# Minibinder mutations against a Flavobacteriaceae STAS/SEC14 domain-containing protein

A phenylalanine on a β-sheet lay at the centre of the site on the target, a STAS/SEC14 domain-containing protein from Flavobacteriaceae. The starting 63-residue minibinder covered this ring with its first helix and paired a strand with the sheet's edge. All structures and outcomes here were predicted computationally, not measured, and real binding may differ.

Target sequence: MGIINYFDLEDSELFVFDEFISNQIKEGVVIEPKHNELLNEYIQKLFSGKNMVYVSNRAKSYSVNPMIYTEAQKIPNLVAIAMIPDTALMRKNAEFEKEFYDKPYAIFENLNDAIRWVHQIVSKENAKDDVAREKNLKQGSESK

Starting binder: MTKKDRELLARARELLSAYLEIRGPDYEVVLHDSNGEPAPEEDKRIERELNRFVRRVHRRLRA

Computed backbone of the complex, before any changes:
Amino acid sequence: MGIINYFDLEDSELFVFDEFISNQIKEGVVIEPKHNELLNEYIQKLFSGKNMVYVSNRAKSYSVNPMIYTEAQKIPNLVAIAMIPDTALMRKNAEFEKEFYDKPYAIFENLNDAIRWVHQIVSKENAKDDVAREKNLKQGSESK
Amino acid sequence: MTKKDRELLARARELLSAYLEIRGPDYEVVLHDSNGEPAPEEDKRIERELNRFVRRVHRRLRA
Repeated sequence: MGIINYFDLEDSELFVFDEFISNQIKEGVVIEPKHNELLNEYIQKLFSGKNMVYVSNRAKSYSVNPMIYTEAQKIPNLVAIAMIPDTALMRKNAEFEKEFYDKPYAIFENLNDAIRWVHQIVSKENAKDDVAREKNLKQGSESK
Repeated sequence: MTKKDRELLARARELLSAYLEIRGPDYEVVLHDSNGEPAPEEDKRIERELNRFVRRVHRRLRA
């Protein structure tokens, strides 16, 4: 039996699943680097280094400092972003923000497509990690 | 039931329905307070409602 955790944070509502988090940012919030710091704390605590995806159901009006994406891509096990914008304007904003992120970033019209993609991405990144670990062992490097 | 509770239930049901339809396994929902601790007993009603919803979705998907 799996566990789905919910957190009602100051600026967002966070649902935590096996391979992703779903973060819904609250109305009127401006996302700044401090939000990345909090997000990283939850990712490290709850995923313990396992590869995972950030999912945003963009249903509320909020603003993002796009430079947060240069910081987000430094989180090692955050391997992708999935965005589900509710309106054409939110979609245009997401398309602009995508250019600041140097890992997979995909925009979906519905949660079902996003969740299928999450599984594909996590599986791919886990396979890459397995290959890298095998190469290190063959080259005599310790995995620690 | 408060407006906050109704909004939480609506958002949670939408996300859970989408996820469970794809993944299918049994899940339990756990609510936490703002400090990350398990929710107080008085909030357990909402938690029970969400877990009842999870079971209902599973029955529908198997039918």

Each trial mutated the running best, initially this starting binder.

1. Ile22Glu greatly improved the modelled interface and became the running best. On the binder's first helix, isoleucine had rested against target Ile115 and Arg116. Glutamate preserved that packing while adding a salt bridge to Arg116 and a hydrogen bond to target Asn112, so its carboxylate probably suited this polar rim better.

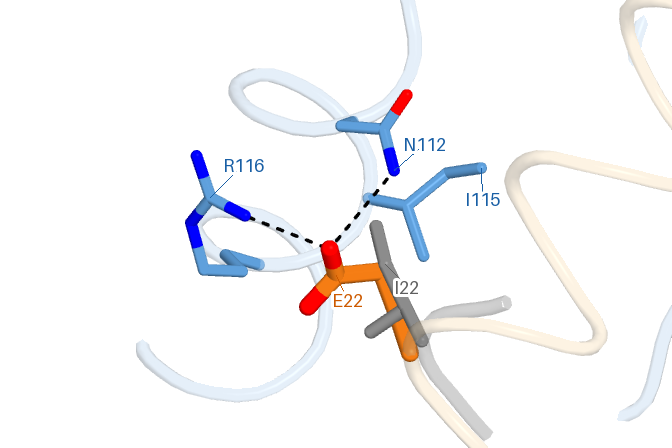
Ile22Glu beside target Asn112, Ile115 and Arg116, with the old side chain gray, the new one orange and target residues blue. The close-ups each come from a single predicted structure, whose polar contacts are dashed; only those that persist from model to model count as bonds in the text.

2. With Lys4Ile, Glu22Lys and Val29Glu, the modelled interface deteriorated sharply, and the set was discarded. The binder could not be placed reliably, leaving its new contacts unknown. Lysine may have repelled target Arg116, and the new glutamate may have been poorly suited to lying near hydrophobic target Ile4.

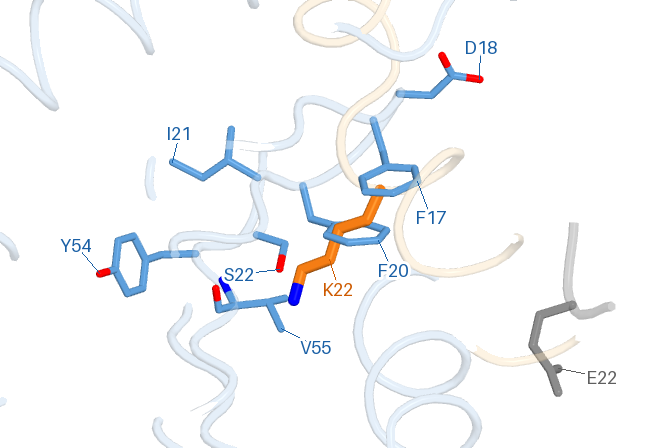
Glu22Lys, overlaid on the earlier pose, with target Phe17, Asp18 and Phe20.

3. Ala18Gly, Glu22Asp and Val30Leu made the modelled interface deteriorate and were dropped. Aspartate still touched target Ile115 but lost the bonds to Asn112 and Arg116, suggesting that charge needed sufficient reach. Glycine may also have loosened the helix, while binder Leu30 reproduced valine's contacts.

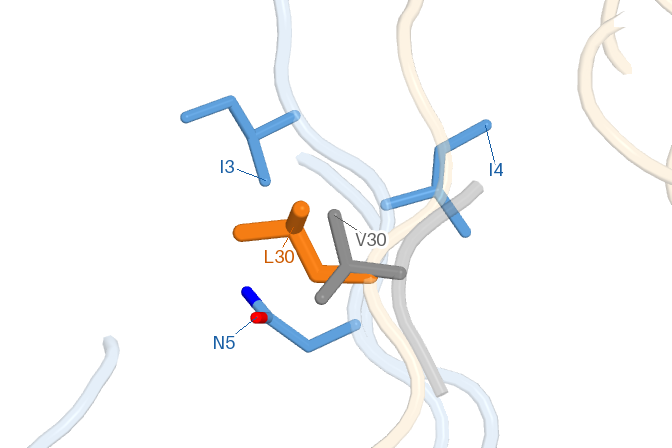
Val30Leu with target Ile3, Ile4 and Asn5.

4. After Glu22Ile, Ser34Ala and Val54Ala, the modelled interface deteriorated greatly, so the running best stood. Isoleucine gave up the polar bonds to target Asn112 and Arg116, the likeliest cost given trial 1. Binder Ala34 gained a backbone hydrogen bond to target Tyr42, and position 54 made no lasting contact.

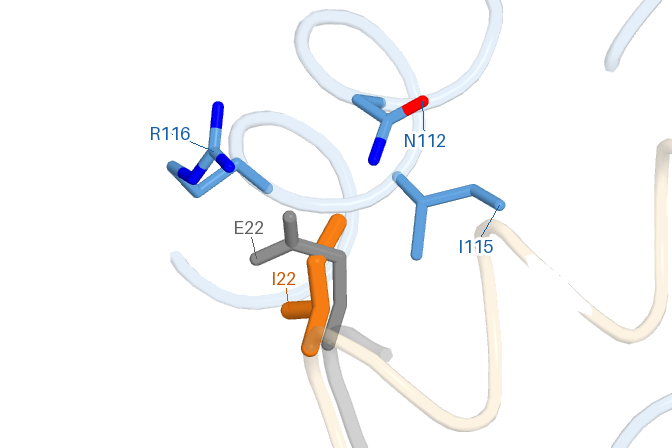
Glu22Ile with target Asn112, Ile115 and Arg116.

5. Glu14Thr, Tyr27Asp and Glu28His left the modelled interface about level and were not adopted. Threonine only grazed target Leu111, and aspartate lost tyrosine's hydrogen bond to target Asp18, although binder Arg23 gained a salt bridge there. Histidine maintained the backbone pairing with target Gly2 and Ile4, which may explain the tolerance.

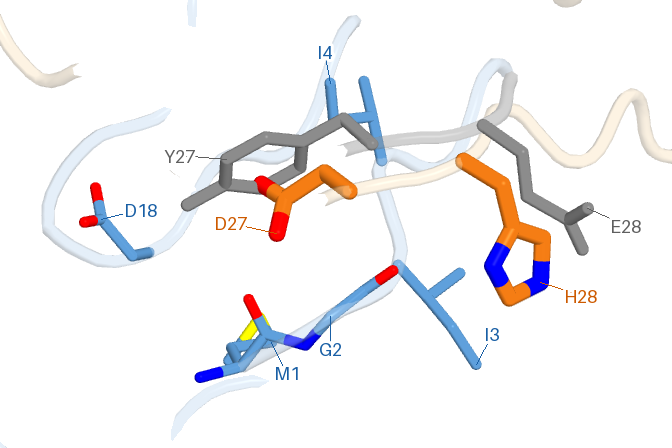
Tyr27Asp and Glu28His with target Gly2, Ile3, Ile4 and Asp18.

6. With Leu20Met, Leu31Phe and Ser34Ala, the modelled interface improved greatly, and all three were carried forward. Phenylalanine replaced leucine against target Tyr6, offering an aromatic partner. Where serine had made only glancing contact, alanine packed against target Leu9 and hydrogen-bonded through its backbone to Tyr42. Methionine had no stable target contact, and binder Arg11 gained hydrogen bonds to target Ser22. No single mutation could be credited.

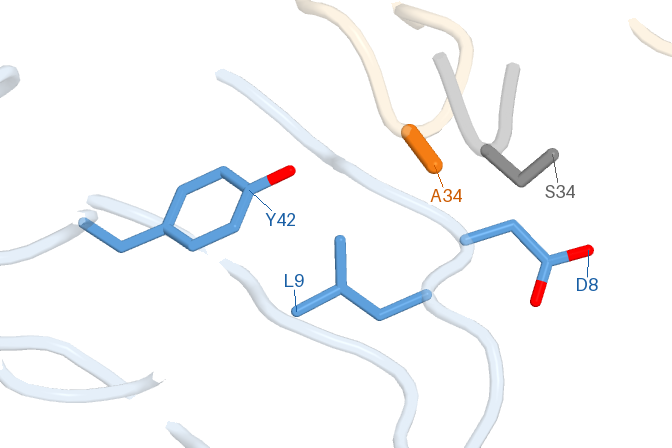
Ser34Ala with target Asp8, Leu9 and Tyr42.

7. Tyr27Leu, Asp33Tyr and Ala34Ile caused the modelled interface to deteriorate severely and were rejected. Isoleucine packed against target Phe7, Tyr42 and Lys45 but lacked alanine's backbone bond to Tyr42, perhaps because its bulk displaced the loop. Binder Leu27 kept the earlier packing, and Tyr33 found no steady partner.

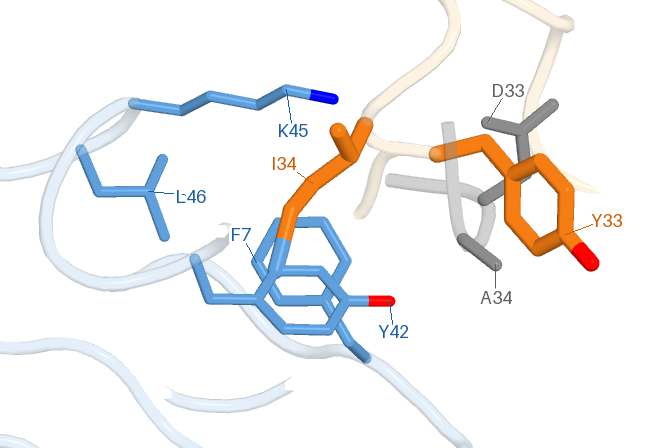
Ala34Ile and Asp33Tyr, with the old binder overlaid on the new pose, near target Phe7, Tyr42 and Lys45.

8. Following Tyr19Ser, Glu28Asp and Val30Leu, the modelled interface deteriorated steeply, and none was kept. No dependable pose emerged. Binder Tyr19 had covered target Ile4, Phe17, Phe20 and Ile115 while hydrogen-bonding to Asp18, and serine was presumably too small to fill that space.

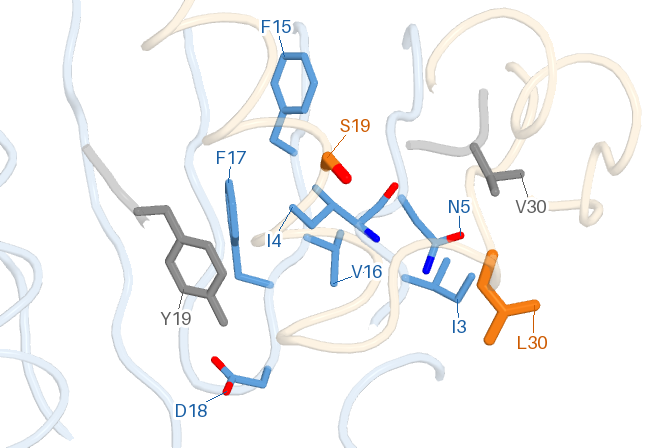
Tyr19Ser and Val30Leu, overlaid on the earlier pose, with target Ile3, Ile4, Phe17 and Asp18.

9. Ile46Val left the modelled interface essentially unchanged and was not retained. Neither side chain, on the binder's second helix, contacted the target consistently, which probably made the loss of a methyl group unimportant.

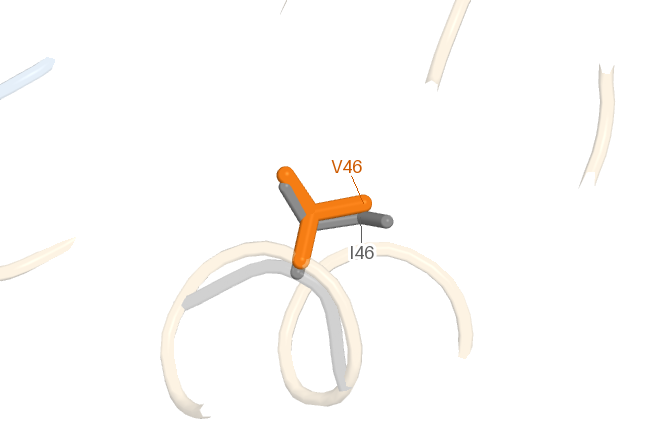
Ile46Val, with no target residue near enough to draw.

10. Met20Leu, Glu22Ile and Phe31Leu made the modelled interface deteriorate greatly and were set aside. Isoleucine again forfeited the salt bridge to target Arg116 and the hydrogen bond to Asn112, while binder Leu31 still met target Tyr6. The result fitted a preference for glutamate, though the other reversions may have contributed.

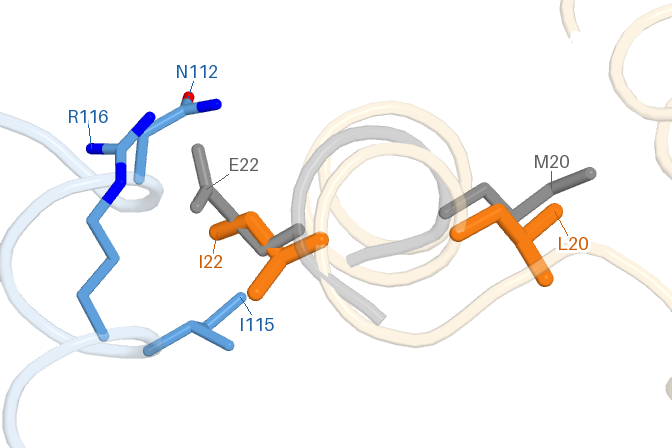
Glu22Ile and Met20Leu with target Asn112, Ile115 and Arg116.

11. With Glu21Arg, Glu22Gln and Phe31Leu, the modelled interface deteriorated sharply, leaving the running best in place. Arginine lost binder Glu21's hydrogen bond to target Asn112. Glutamine bonded to the backbone of target Asn112 and Arg116 but could form no salt bridge. Losing negative charge here probably hurt, although the ring against target Tyr6 was also gone.

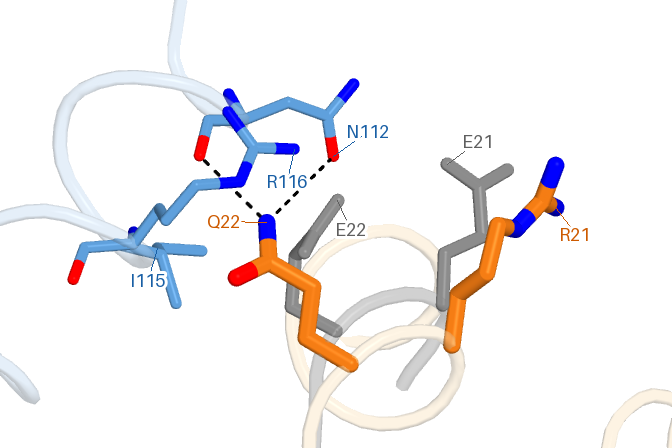
Glu22Gln and Glu21Arg with target Asn112, Ile115 and Arg116.

12. Arg11Asp, Val30Ile and Phe31Val brought a large deterioration of the modelled interface and were dropped. Arginine had lain against target Phe15, Gln24 and Arg58 and hydrogen-bonded to Ser22. The short aspartate made only a salt bridge to target Lys60, apparently a poor exchange. Both mutated strand positions kept their partners.

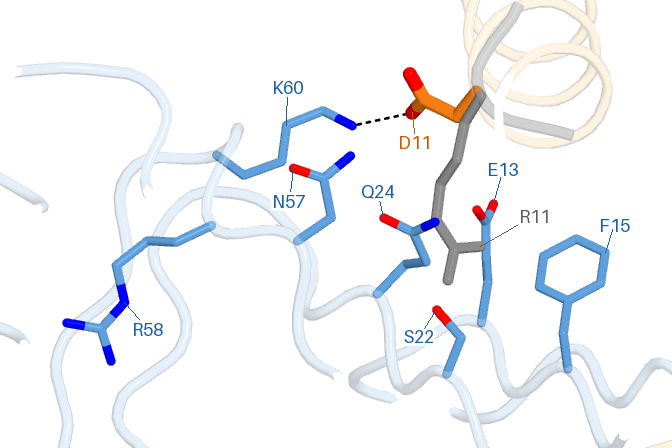
Arg11Asp with target Phe15, Ser22, Gln24 and Lys60.

13. Phe31Tyr alone made the modelled interface deteriorate greatly, so phenylalanine stayed. Tyrosine still packed against target Tyr6 and also reached Asp8, while binder Arg11 lost its hold on target Phe15 and Ser22. The added hydroxyl may have been costly to bury or shifted the binder, but the local contacts did not explain so large an effect.

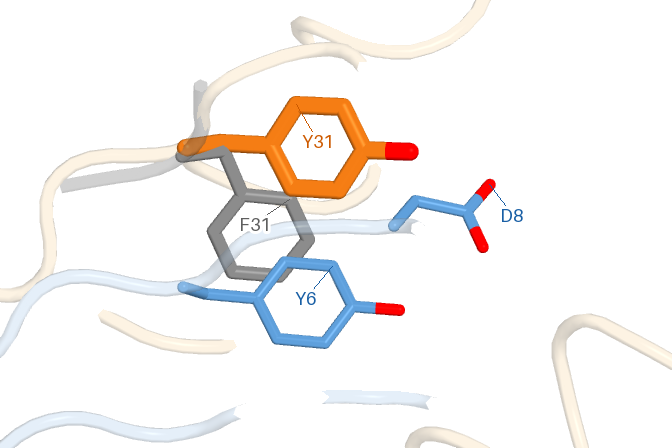
Phe31Tyr with target Tyr6 and Asp8.

14. After Arg23Asn, Asp26Ser and Val29Met, the modelled interface deteriorated severely, and the set was rejected. Asparagine lost arginine's salt bridges to target Asp18 and Glu19, plausibly leaving that acidic loop poorly matched. Serine kept the backbone bond to target Gly2. Methionine reached target Phe15 and may have crowded binder Leu8 and Arg11, which lost contact with that ring.

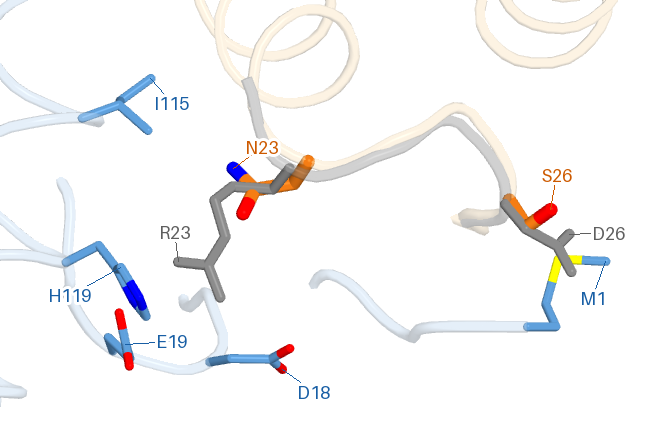
Arg23Asn and Asp26Ser with target Met1, Asp18, Glu19 and His119.

15. Leu8Phe, Ala18Phe and Asp26Asn caused the modelled interface to deteriorate and were not kept. The rings at binder positions 8 and 18 added contacts with target Glu13 and Asn112, respectively, and asparagine behaved like aspartate. However, binder Arg11 disengaged from target Phe15 and Ser22, suggesting that the extra bulk disturbed the helix's seating.

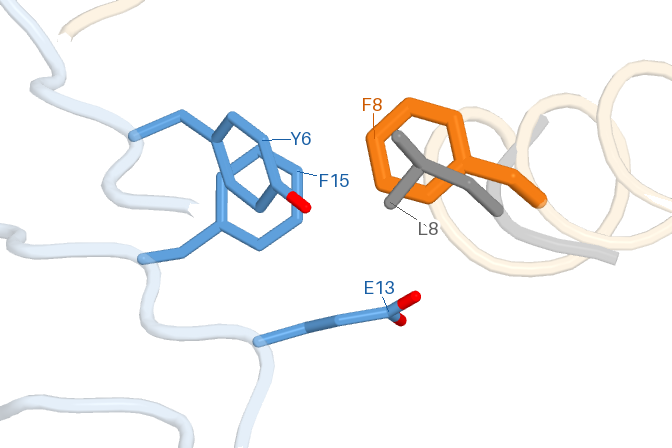
Leu8Phe with target Tyr6, Glu13 and Phe15.

16. With Ala12Thr, Arg23Gln and Asp26Ala, the modelled interface deteriorated, and the running best held. Glutamine hydrogen-bonded to target Glu19 and the backbone of Ile115, probably an incomplete substitute for arginine's salt bridges. Threonine stayed against target Phe15, and the backbone bond to target Gly2 passed from binder position 26 to Tyr27.

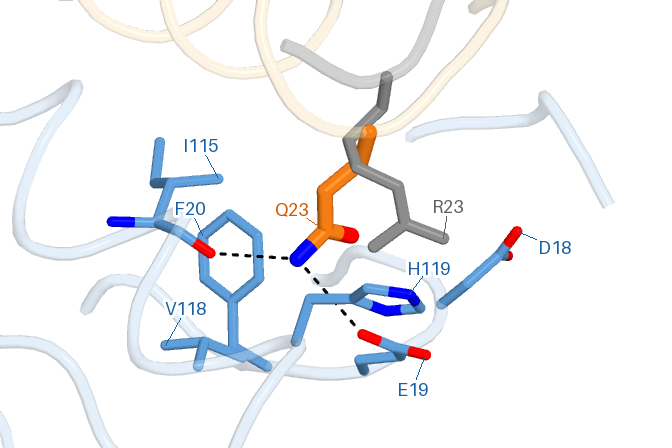
Arg23Gln with target Asp18, Glu19, Ile115 and His119.

17. Arg11Tyr, Arg23Thr and Val30Gln led the modelled interface to deteriorate and were discarded. Tyrosine preserved contacts with target Phe15, Ser22 and Gln24, and glutamine maintained the strand pairing. Threonine lost the salt bridges to target Asp18 and Glu19, making it a plausible but unproven cause.

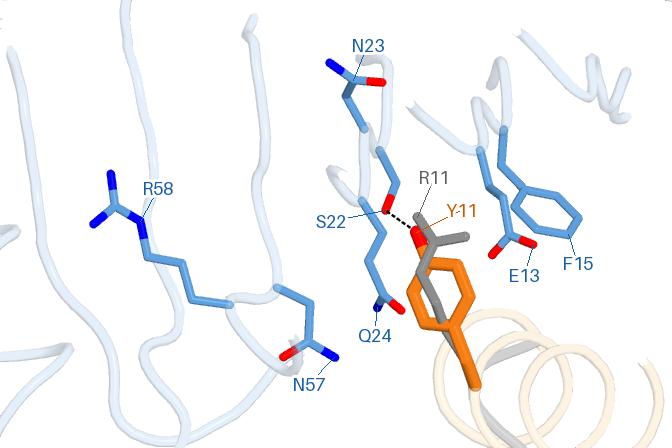
Arg11Tyr with target Phe15, Ser22, Gln24 and Asn57.

18. Following Leu16Ile, Pro25Gly and Asp43Ala, the modelled interface improved, giving a new running best. Isoleucine kept leucine's contact with target Ile4 but not Phe17, and binder Arg11 gained a hydrogen bond to the backbone of target Glu13. Binder positions 25 and 43 had no steady target contact before or after. The contacts offered little explanation, though glycine may have eased the turn between helix and strand.

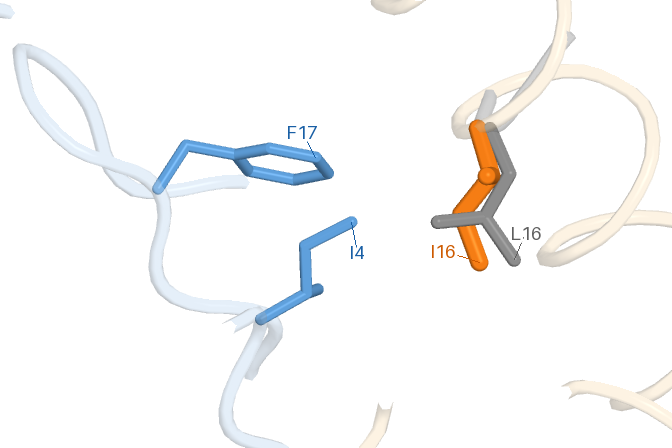
Leu16Ile with target Ile4 and Phe17.

19. Leu8Lys, Ala18Ile and Arg23Ile made the modelled interface deteriorate and were not adopted. Lysine traded packing against target Phe15 for a salt bridge to Asp8, which binder Lys4 then lost. Binder Ile18 added contact with target Asn112, while binder Ile23 touched target Ile115 and His119 but could not pair with the acidic loop. Those gains apparently did not cover the losses.

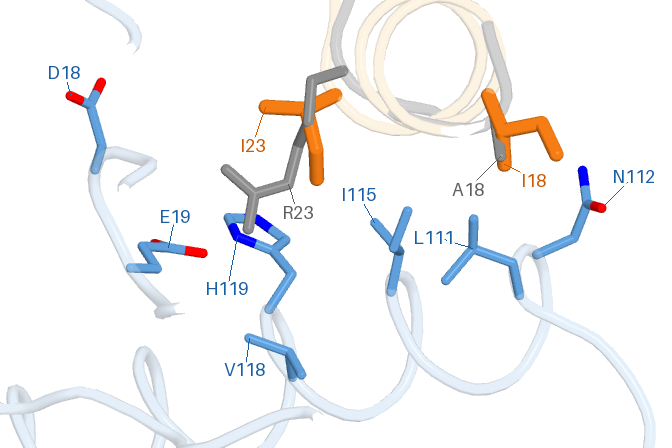
Arg23Ile and Ala18Ile with target Asp18, Glu19, Leu111, Asn112 and His119.

The best design overall came from trial 18 and carried Leu16Ile, Leu20Met, Ile22Glu, Pro25Gly, Leu31Phe, Ser34Ala and Asp43Ala. Its modelled interface was predicted with confidence and had improved greatly over the start.

Final binder: MTKKDRELLARARELISAYMEERGGDYEVVFHDANGEPAPEEAKRIERELNRFVRRVHRRLRA

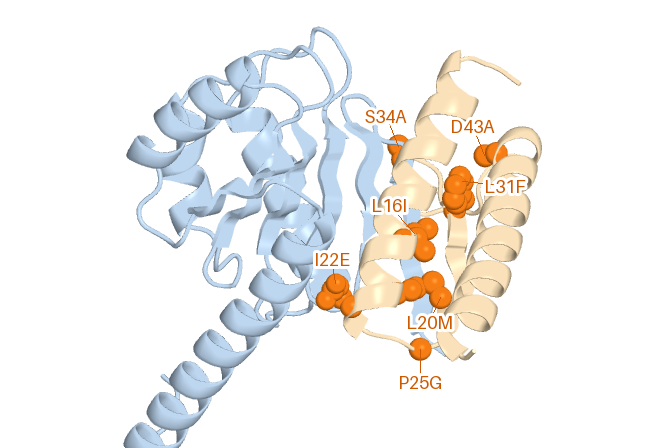
The whole final complex, with the target pale blue, the binder pale orange and side chains that differ from the start as orange spheres.

Against this target, the predictions favored a helix with a hydrophobic centre and charged edges. Binder Leu8, Ala12 and Leu15 covered target Phe15, and binder Tyr19 spanned target Phe17, Phe20 and Ile115. The clearest preference was for glutamate at binder position 22, with the charge and length to engage target Arg116 and Asn112. Combined mutations also pointed to binder Arg23 facing target Asp18 and Glu19, and to a long hydrogen-bond donor such as binder Arg11 reaching target Ser22.

Along the sheet's edge, the predictions favored backbone pairing with target Gly2, Ile4 and Tyr6, phenylalanine at binder position 31 and a small residue such as alanine at 34. They disfavored tyrosine at 31 and, in combination with other changes, shortening or neutralizing binder Glu22, removing Arg23's charge, shrinking Arg11 or Tyr19, and adding bulk at positions 18 or 34.